The target is a ribosomal protein of the L14E/L6E/L27E family from Lachnospiraceae, and the binder is a nanobody.

Target sequence: MLEIERGMVVKSLAGHDKTQLYVIISVEGEYVYLADGKCRTMDHLKKKKKKHIQLTSYVDEDIRLGGRIENSSIRKLLKSVAAKQELEIQS

Starting nanobody: QVQLQESGGGLVQAGGSLRLSCAASGTISSFLKVGWYRQAPGKERELVAGIFSNGDTDYADSVKSRFTISRDNAKNTVYLQMNSLKPEDTAVYYCAALDRDNVSYRYWGQGTQVTVSS

Predicted structure:
């Protein structure tokens, strides 16, 4: 079973934000705490159960290893991931 | 209701060190994250360092390797060790706690002034 970890990029599976991309900032028990750098900033994380997210193959190594976490960096990360996923769908 | 109290600020020469403390009236580990923010005159408040309940940390690039955040759950206190201080570190430093349920910073200290002279 793939372990859910800080730094992984995920997609919401349920709720008002279905299909939105986030990066995992913290994992605690059955919950993950998410940011997108826009509405869900480092100051206002989104709390979701693990079962309500879908992992992507993308991981930000700086976040995973405890590096700097800025909202602008999160926005850039997620824009890059969204663009890569769009290209994969077209291929 | 949780109260946060900062201490340890003051005037220090560039290259010096200070240790800030943030004592909480409630159980510090009950928060998702406790962090330090700073605001210099005319600038936006910025994250300096944070420590999550599971021990994960994050730091602003400008303080990485110079500042260290730590937590002592028995004393209900979070510390910020500030080494190799620069005049650019001059600011009011605030302790803040991120609520696990609302996932927002709902508890802020009153702030402690750190002044680094050149």
């Amino acid at each position: 079973m793939l372990e859910i970890e800080r730094g992984m990029v995920v997609k919401s599976l349920a709720g008002h934000d279905k299909t939105q991309l986030y990066v995992i900032i913290s994992v605690e028990g059955e919950y993950v705490y998410l940011a997108d750098g826009k509405c869900r900033t480092m100051d206002h994380l989104k709390k979701k159960k693990k079962k309500h997210i879908q992992l992507t193959s993308y991981v930000d190594e700086d976040i995973r290893l405890g590096g700097r976490i800025e909202n602008s960096s999160i926005r850039k990360l997620l824009k890059s991931v969204a663009a890569k996923q769009e290209l994969e769908i077209q291929s | 209701q949780v109260q946060l109290q900062e201490s340890g600020g003051g005037l220090v020469q560039a290259g010096g060190s200070l240790r800030l403390s943030c004592a909480a009236s409630g159980t510090i580990s009950s928060f998702l994250k406790v962090g330090w923010y700073r605001q210099a005159p005319g600038k936006e408040r910025e994250l300096v360092a944070g420590i999550f309940s599971n021990g994960d940390t994050d730091y602003a690039d400008s303080v990485k390797s110079r500042f260290t955040i730590s937590r002592d759950n028995a004393k209900n206190t979070v510390y910020l060790q500030m080494n190799s201080l620069k005049p650019e570190d001059t600011a009011v430093y605030y302790c803040a706690a991120l609520d696990r349920d609302n996932v927002s910073y709902r508890y802020w200290g009153q702030g402690t002034q750190v002044t680094v002279s050149s």

The site on the target includes the strand residues I25 to E28, Y33 and K47, the loop from M42 to L45, R6, and the stretch from G66 to E70. Numbering runs sequentially along each chain, not by an antibody scheme. All structures here are computer models, and all effects on binding are predicted from them, not measured.

## Step 1: D58E

In the binder's CDR2, D58 rests against target I69. Following D58E, the complex is predicted to be less stable. No reliable pose emerges, so the cause is uncertain, but the longer acid may fit poorly.

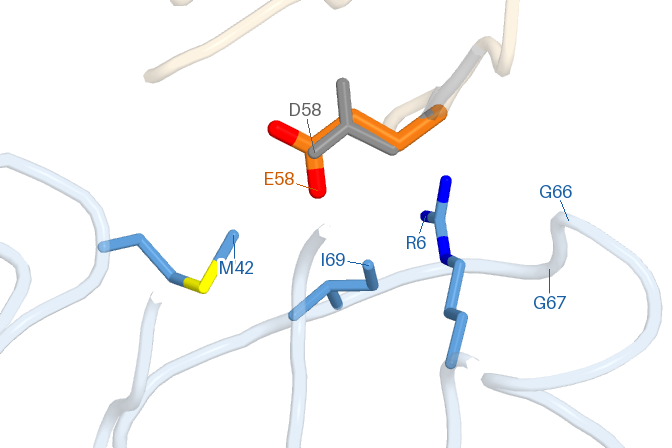
D58E laid onto the earlier pose near target R6, M42 and I69, with the old side chain gray, the new one orange and target residues blue. Only one of the repeated predictions is pictured each time, with dashes for its possible hydrogen bonds; the description keeps to bonds found in a majority of the models.

## Step 2: V103S

V103 in CDR3 lies against target Y33 and L45, and its backbone hydrogen-bonds to that of L45. For the V103S variant, binding probably deteriorates. The model gives no dependable pose; a small polar serine plausibly covers this hydrophobic patch less well.

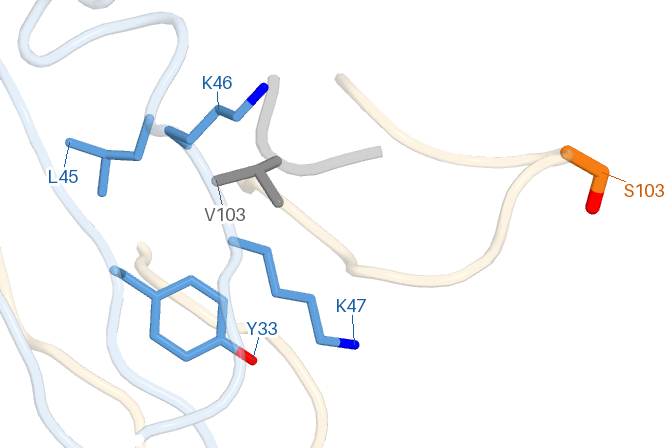
V103S laid onto the earlier pose near target Y33, L45 and K47.

## Step 3: L32N

L32 in CDR1 also leans on target Y33. Carrying L32N, the binder forms a weaker predicted interaction than the running best. Its placement is unresolved, though an amide is likely a poorer partner for the ring than leucine.

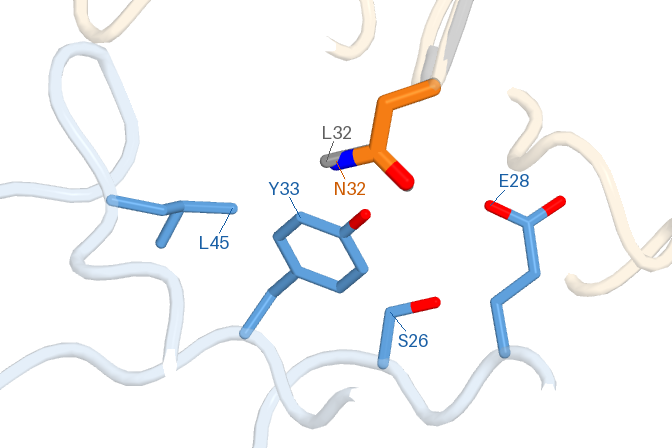
L32N laid onto the earlier pose near target E28, Y33 and L45.

## Step 4: D58L

Leucine replaces the aspartate that touches target I69. Following D58L, the modelled complex is less stable. The pose is again uncertain, but a hydrophobic neighbour alone seems insufficient to favor leucine.

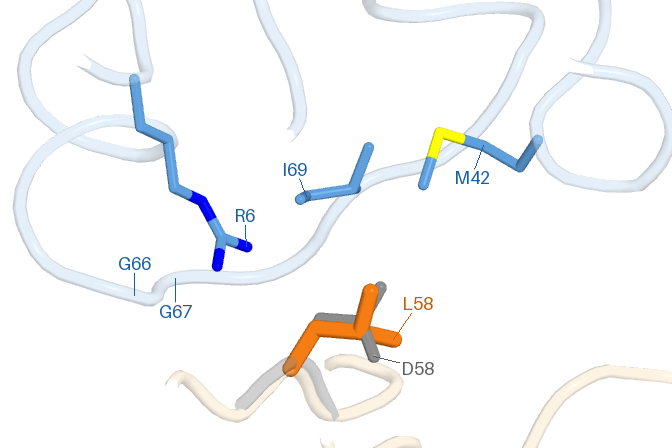
D58L laid onto the earlier pose near target M42, G67 and I69.

## Step 5: K33R

K33 in CDR1 only grazes target M42. For the K33R variant, predicted binding improves greatly, and this becomes the running best.

Arginine also only grazes M42, so its own contacts do not explain the gain. Binder L47 now meets target M42, binder L98 meets target L45, and binder R106 hydrogen-bonds to the backbone of target D43. Binder Y37 loses its hydrogen bond to D43, and Y105 its packing there. The benefit may come from this resettling along the loop.

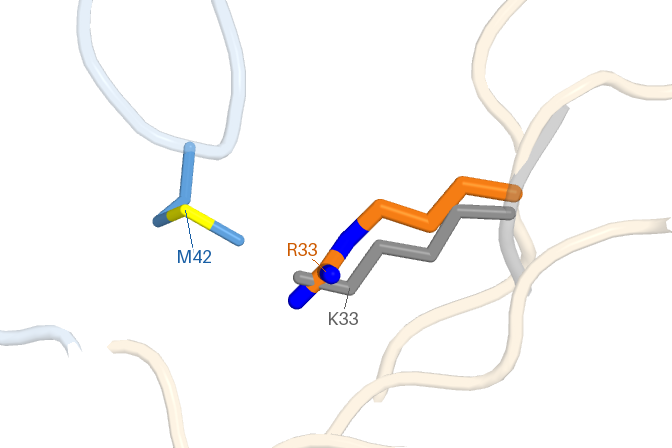
K33R beside target M42.

## Step 6: S104E

S104 in CDR3 brushes target H44. Carrying S104E, the binder is expected to interact more weakly than the running best. Glutamate forms a salt bridge with target R40 and lies against H44, but binder L47 and F52 leave target M42 and L45, respectively. The ion pair may not repay the lost hydrophobic packing.

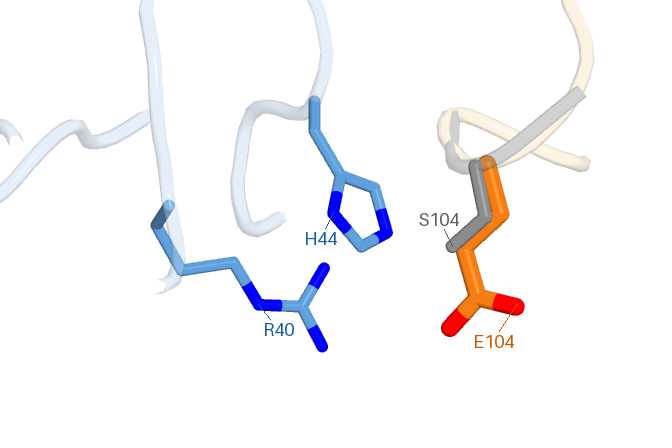
S104E with target R40 and H44.

## Step 7: R33V

Binder R33 has only a light contact with target M42. Following R33V, the complex is predicted to be far less stable. Valine makes no lasting contact, and binder L47, F52 and D56 lose packing on target M42, L45 and R6, respectively. Arginine may support the interface more than its light touch suggests.

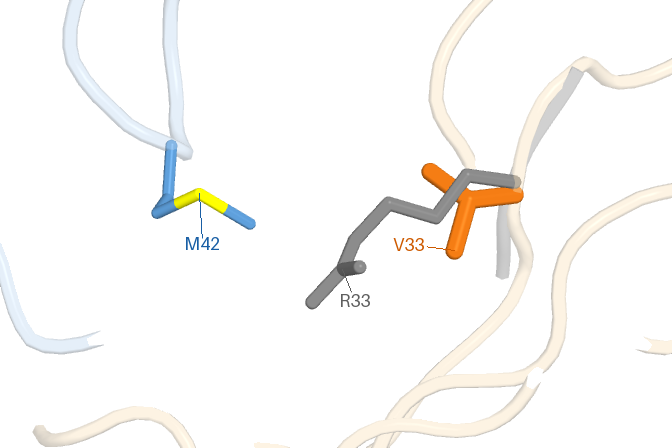
R33V beside target M42.

## Step 8: L98M

L98 in CDR3 sits against target L45. For the L98M variant, binding probably improves, and the change joins K33R in the running best.

Methionine lies against target D43 instead. Binder R33 now hydrogen-bonds to the backbone of target M42, binder Y37 to target D43, and binder N54 to target S26, while binder R106 leaves D43. The flexible, unbranched side chain may let these polar groups seat better.

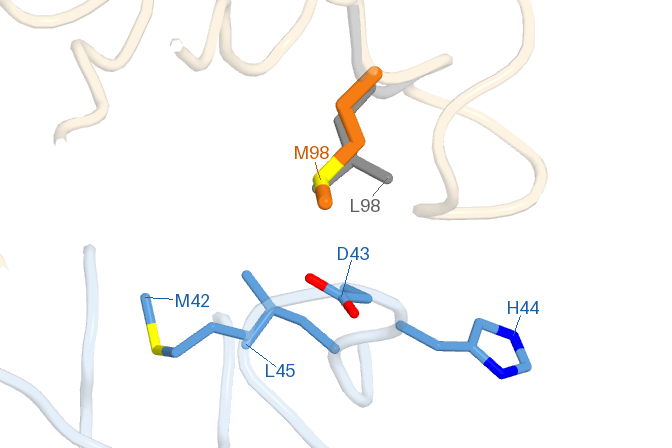
L98M with target M42, D43, H44 and L45.

## Step 9: D56N

D56 in CDR2 lies against target R6. Carrying D56N, the binder forms a weaker modelled interaction than the running best. Asparagine keeps that contact, but the backbone hydrogen bond between binder Y59 and target I69 disappears. A negative charge probably suits the neighbouring arginine better.

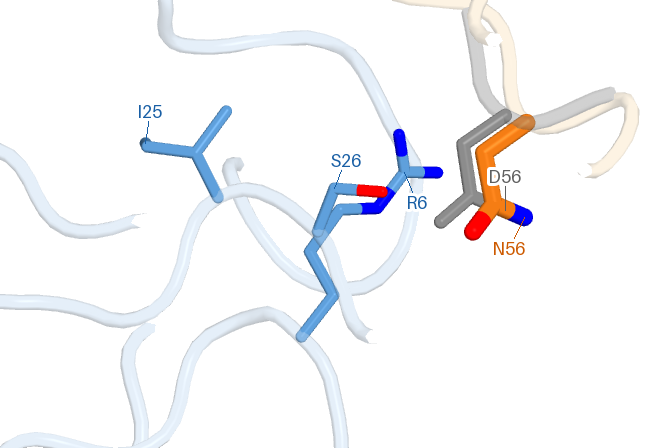
D56N with target R6, I25 and S26.

## Step 10: N54S

N54 in CDR2 hydrogen-bonds to target S26 and the backbone of V27. Following N54S, the predicted complex is less stable. Serine merely skims the strand, apparently too short to replace the amide's bonds. Binder L47 also leaves target M42, and binder Y59 loses its backbone bond to target I69.

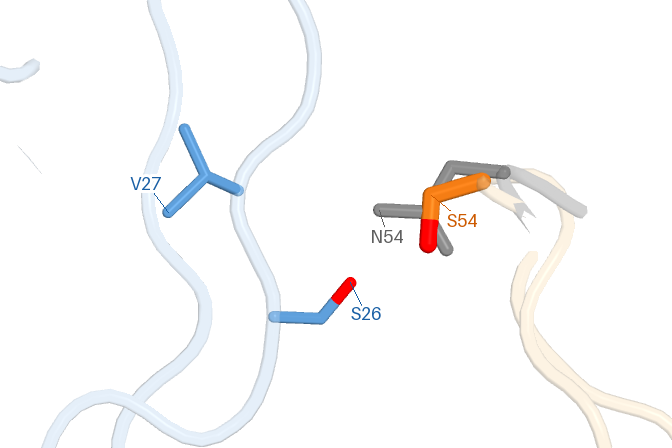
N54S beside target S26 and V27.

## Step 11: D58F

Binder D58 now rests on target G67 and I69. For the D58F variant, binding probably deteriorates. The ring also reaches target M42, and salt bridges form from binder R33 to target D43 and binder D56 to target R6. However, binder L47 leaves M42, and binder N54 and Y59 lose their bonds to target S26 and I69. The added bulk seems to unsettle its neighbours.

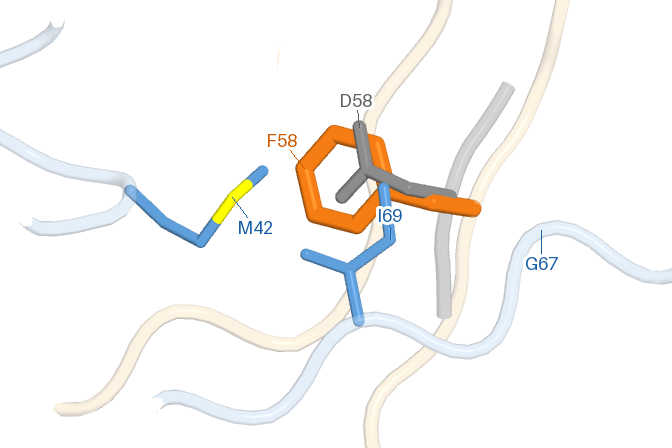
D58F with target M42, G67 and I69.

## Step 12: D101K

D101 in CDR3, initially salt-bridged to target K47, now scarcely reaches it. Carrying D101K, the binder forms a predicted interaction that roughly matches that of the running best, and the change is not kept. Lysine finds no steady partner, and binder D61 loses packing on target R68. Charge at position 101 appears to matter little.

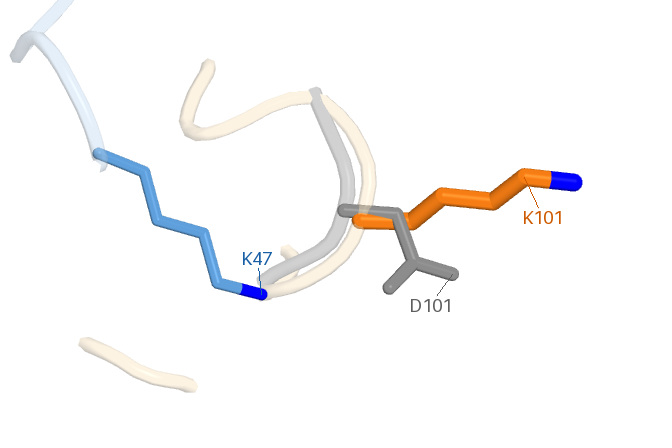
D101K near target K47.

## Step 13: R33M

Binder R33 hydrogen-bonds to the backbone of target M42. Following R33M, the modelled complex is much less stable. Methionine makes no persistent contact, binder F52 leaves target L45, and binder N54 loses its strand hydrogen bonds, although binder D56 and D58 gain salt bridges to target R6. Since lysine and valine also fare poorly, the guanidinium group likely matters beyond length or charge alone.

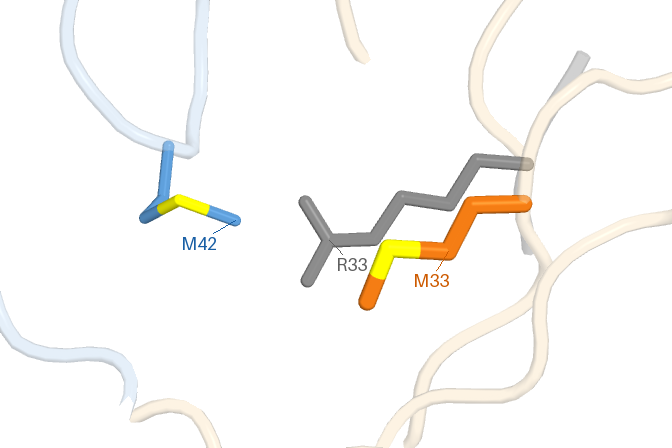
R33M beside target M42.

## Step 14: Y105S

Y105 in CDR3 lies against target D43. For the Y105S variant, predicted binding deteriorates sharply. Serine loses the contact, and binder R33, N54 and V103 lose hydrogen bonds to target M42, S26 and L45, respectively. New bonds from binder S104 and R106 to the target loop do not compensate, suggesting that the ring braces the wider interface.

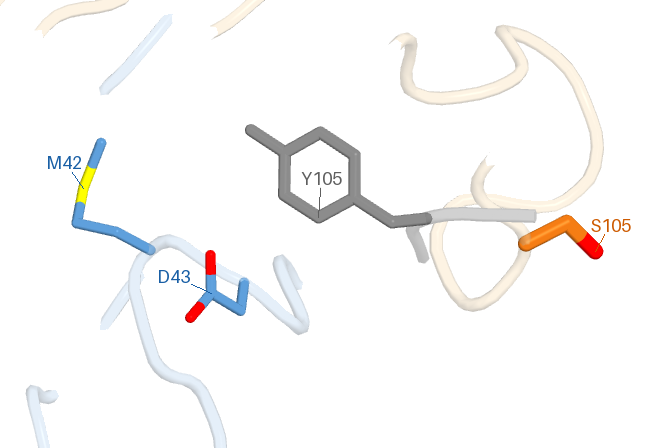
Y105S near target M42 and D43.

## Step 15: S104E

With M98 now present, binder S104 rests on target H44. Carrying S104E, the binder is predicted to interact more weakly than the running best. Glutamate only brushes target D43 and H44, without the earlier salt bridge. Its charge may be unwelcome near D43.

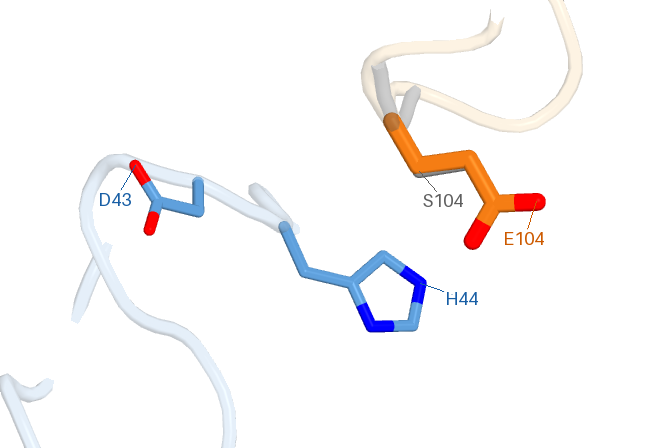
S104E beside target D43 and H44.

## Step 16: D56W

Tryptophan replaces the aspartate beside target R6. Following D56W, the computed complex is less stable. The ring covers R6 and target S26 and V27, but binder R33 and Y59 lose their hydrogen bonds to the target backbone. As with asparagine, removing the acid may be costly, and extra surface does not offset it.

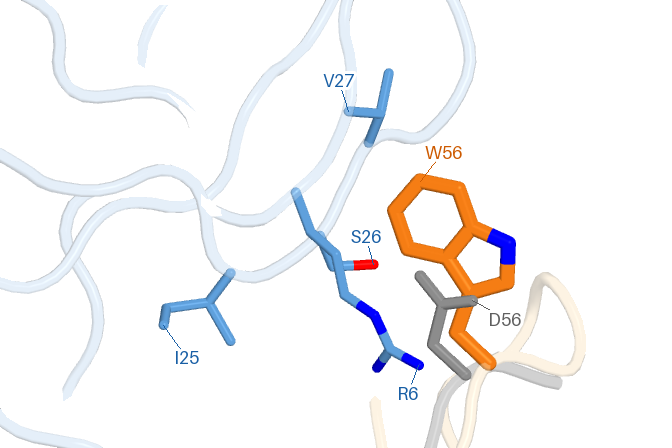
D56W with target R6, I25, S26 and V27.

## Step 17: S53D

S53 in CDR2 hydrogen-bonds to target E28. For the S53D variant, binding probably deteriorates severely. No trustworthy pose is found, but replacing a hydrogen-bond donor with a carboxylate would be expected to repel E28.

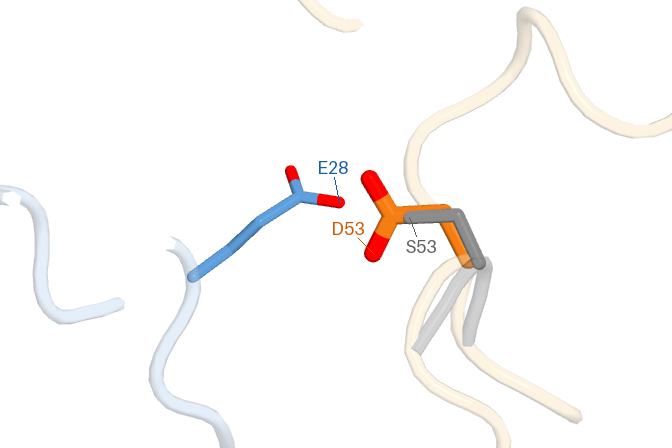
S53D laid onto the earlier pose beside target E28.

## Step 18: D58L

Leucine again replaces binder D58, which here touches target G67 and I69. Carrying D58L, the binder forms a weaker predicted interaction than the running best. Leucine keeps only I69. Despite gains that include a salt bridge from binder R33 to target D43, binder L47 shifts from target M42 to I69, binder F52 leaves target L45, and binder N54 loses its bond to target S26. Aspartate's compact size and charge together seem to fit best.

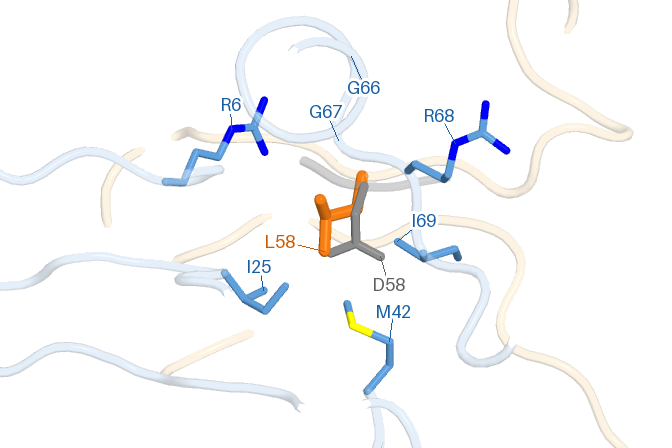
D58L with target R6, M42, G67 and I69.

## Step 19: S104G

Glycine removes the binder side chain resting on target H44. Following S104G, the complex is predicted to be less stable. Glycine hardly touches target D43 and H44, and binder L47 leaves target M42. Serine may offer a useful middle ground between glycine's flexibility and glutamate's size and charge.

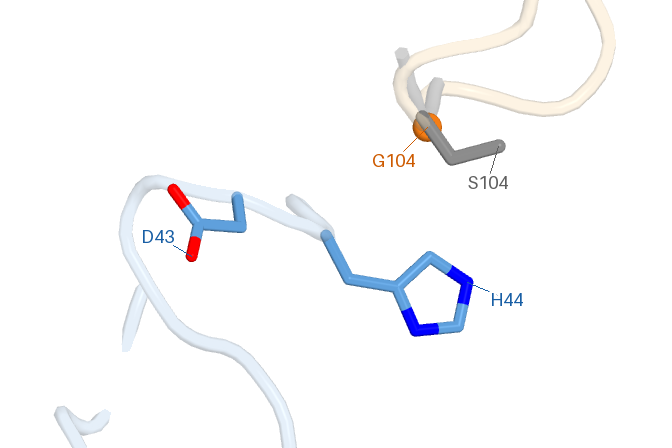
S104G beside target D43 and H44.

## What the target wants

The best design overall carries K33R and L98M. Its predicted binding is far better than that of the starting nanobody, and its modelled interface is moderately confident.

Final nanobody: QVQLQESGGGLVQAGGSLRLSCAASGTISSFLRVGWYRQAPGKERELVAGIFSNGDTDYADSVKSRFTISRDNAKNTVYLQMNSLKPEDTAVYYCAAMDRDNVSYRYWGQGTQVTVSS

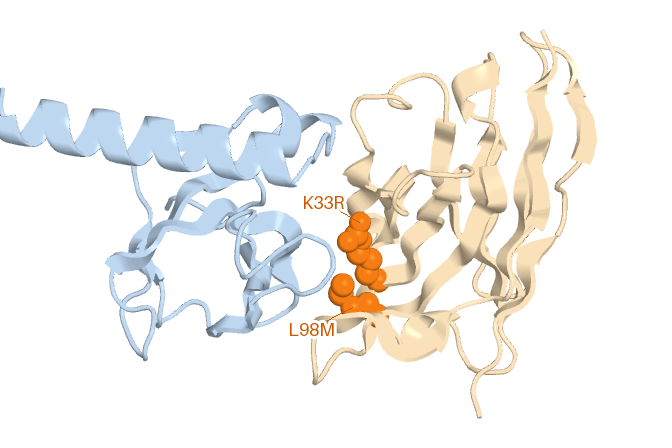
The final complex, with the target pale blue, the binder pale orange and the changed side chains as orange spheres.

Along the target's M42 to L45 loop, the predictions favor arginine at binder position 33 to bond with the backbone, methionine at 98 and tyrosine at 105 against D43, and a small serine at 104 beside H44. Target Y33 appears to prefer hydrophobic partners, supplied by binder L32 and V103.

In CDR2, they favor a neutral donor at 53 for target E28, asparagine at 54 for the target strand, and aspartates at 56 and 58, near target R6 and I69. Binder Y37, L47, F52, Y59, D61 and R100 also contribute contacts but are untested, while position 101 tolerates charge reversal.

The predictions argue against an acid at binder position 53 or 104, bulk at 56 or 58, and replacing R33 or shrinking Y105. An added salt bridge or larger contact surface tends not to pay when existing backbone hydrogen bonds and hydrophobic packing are lost.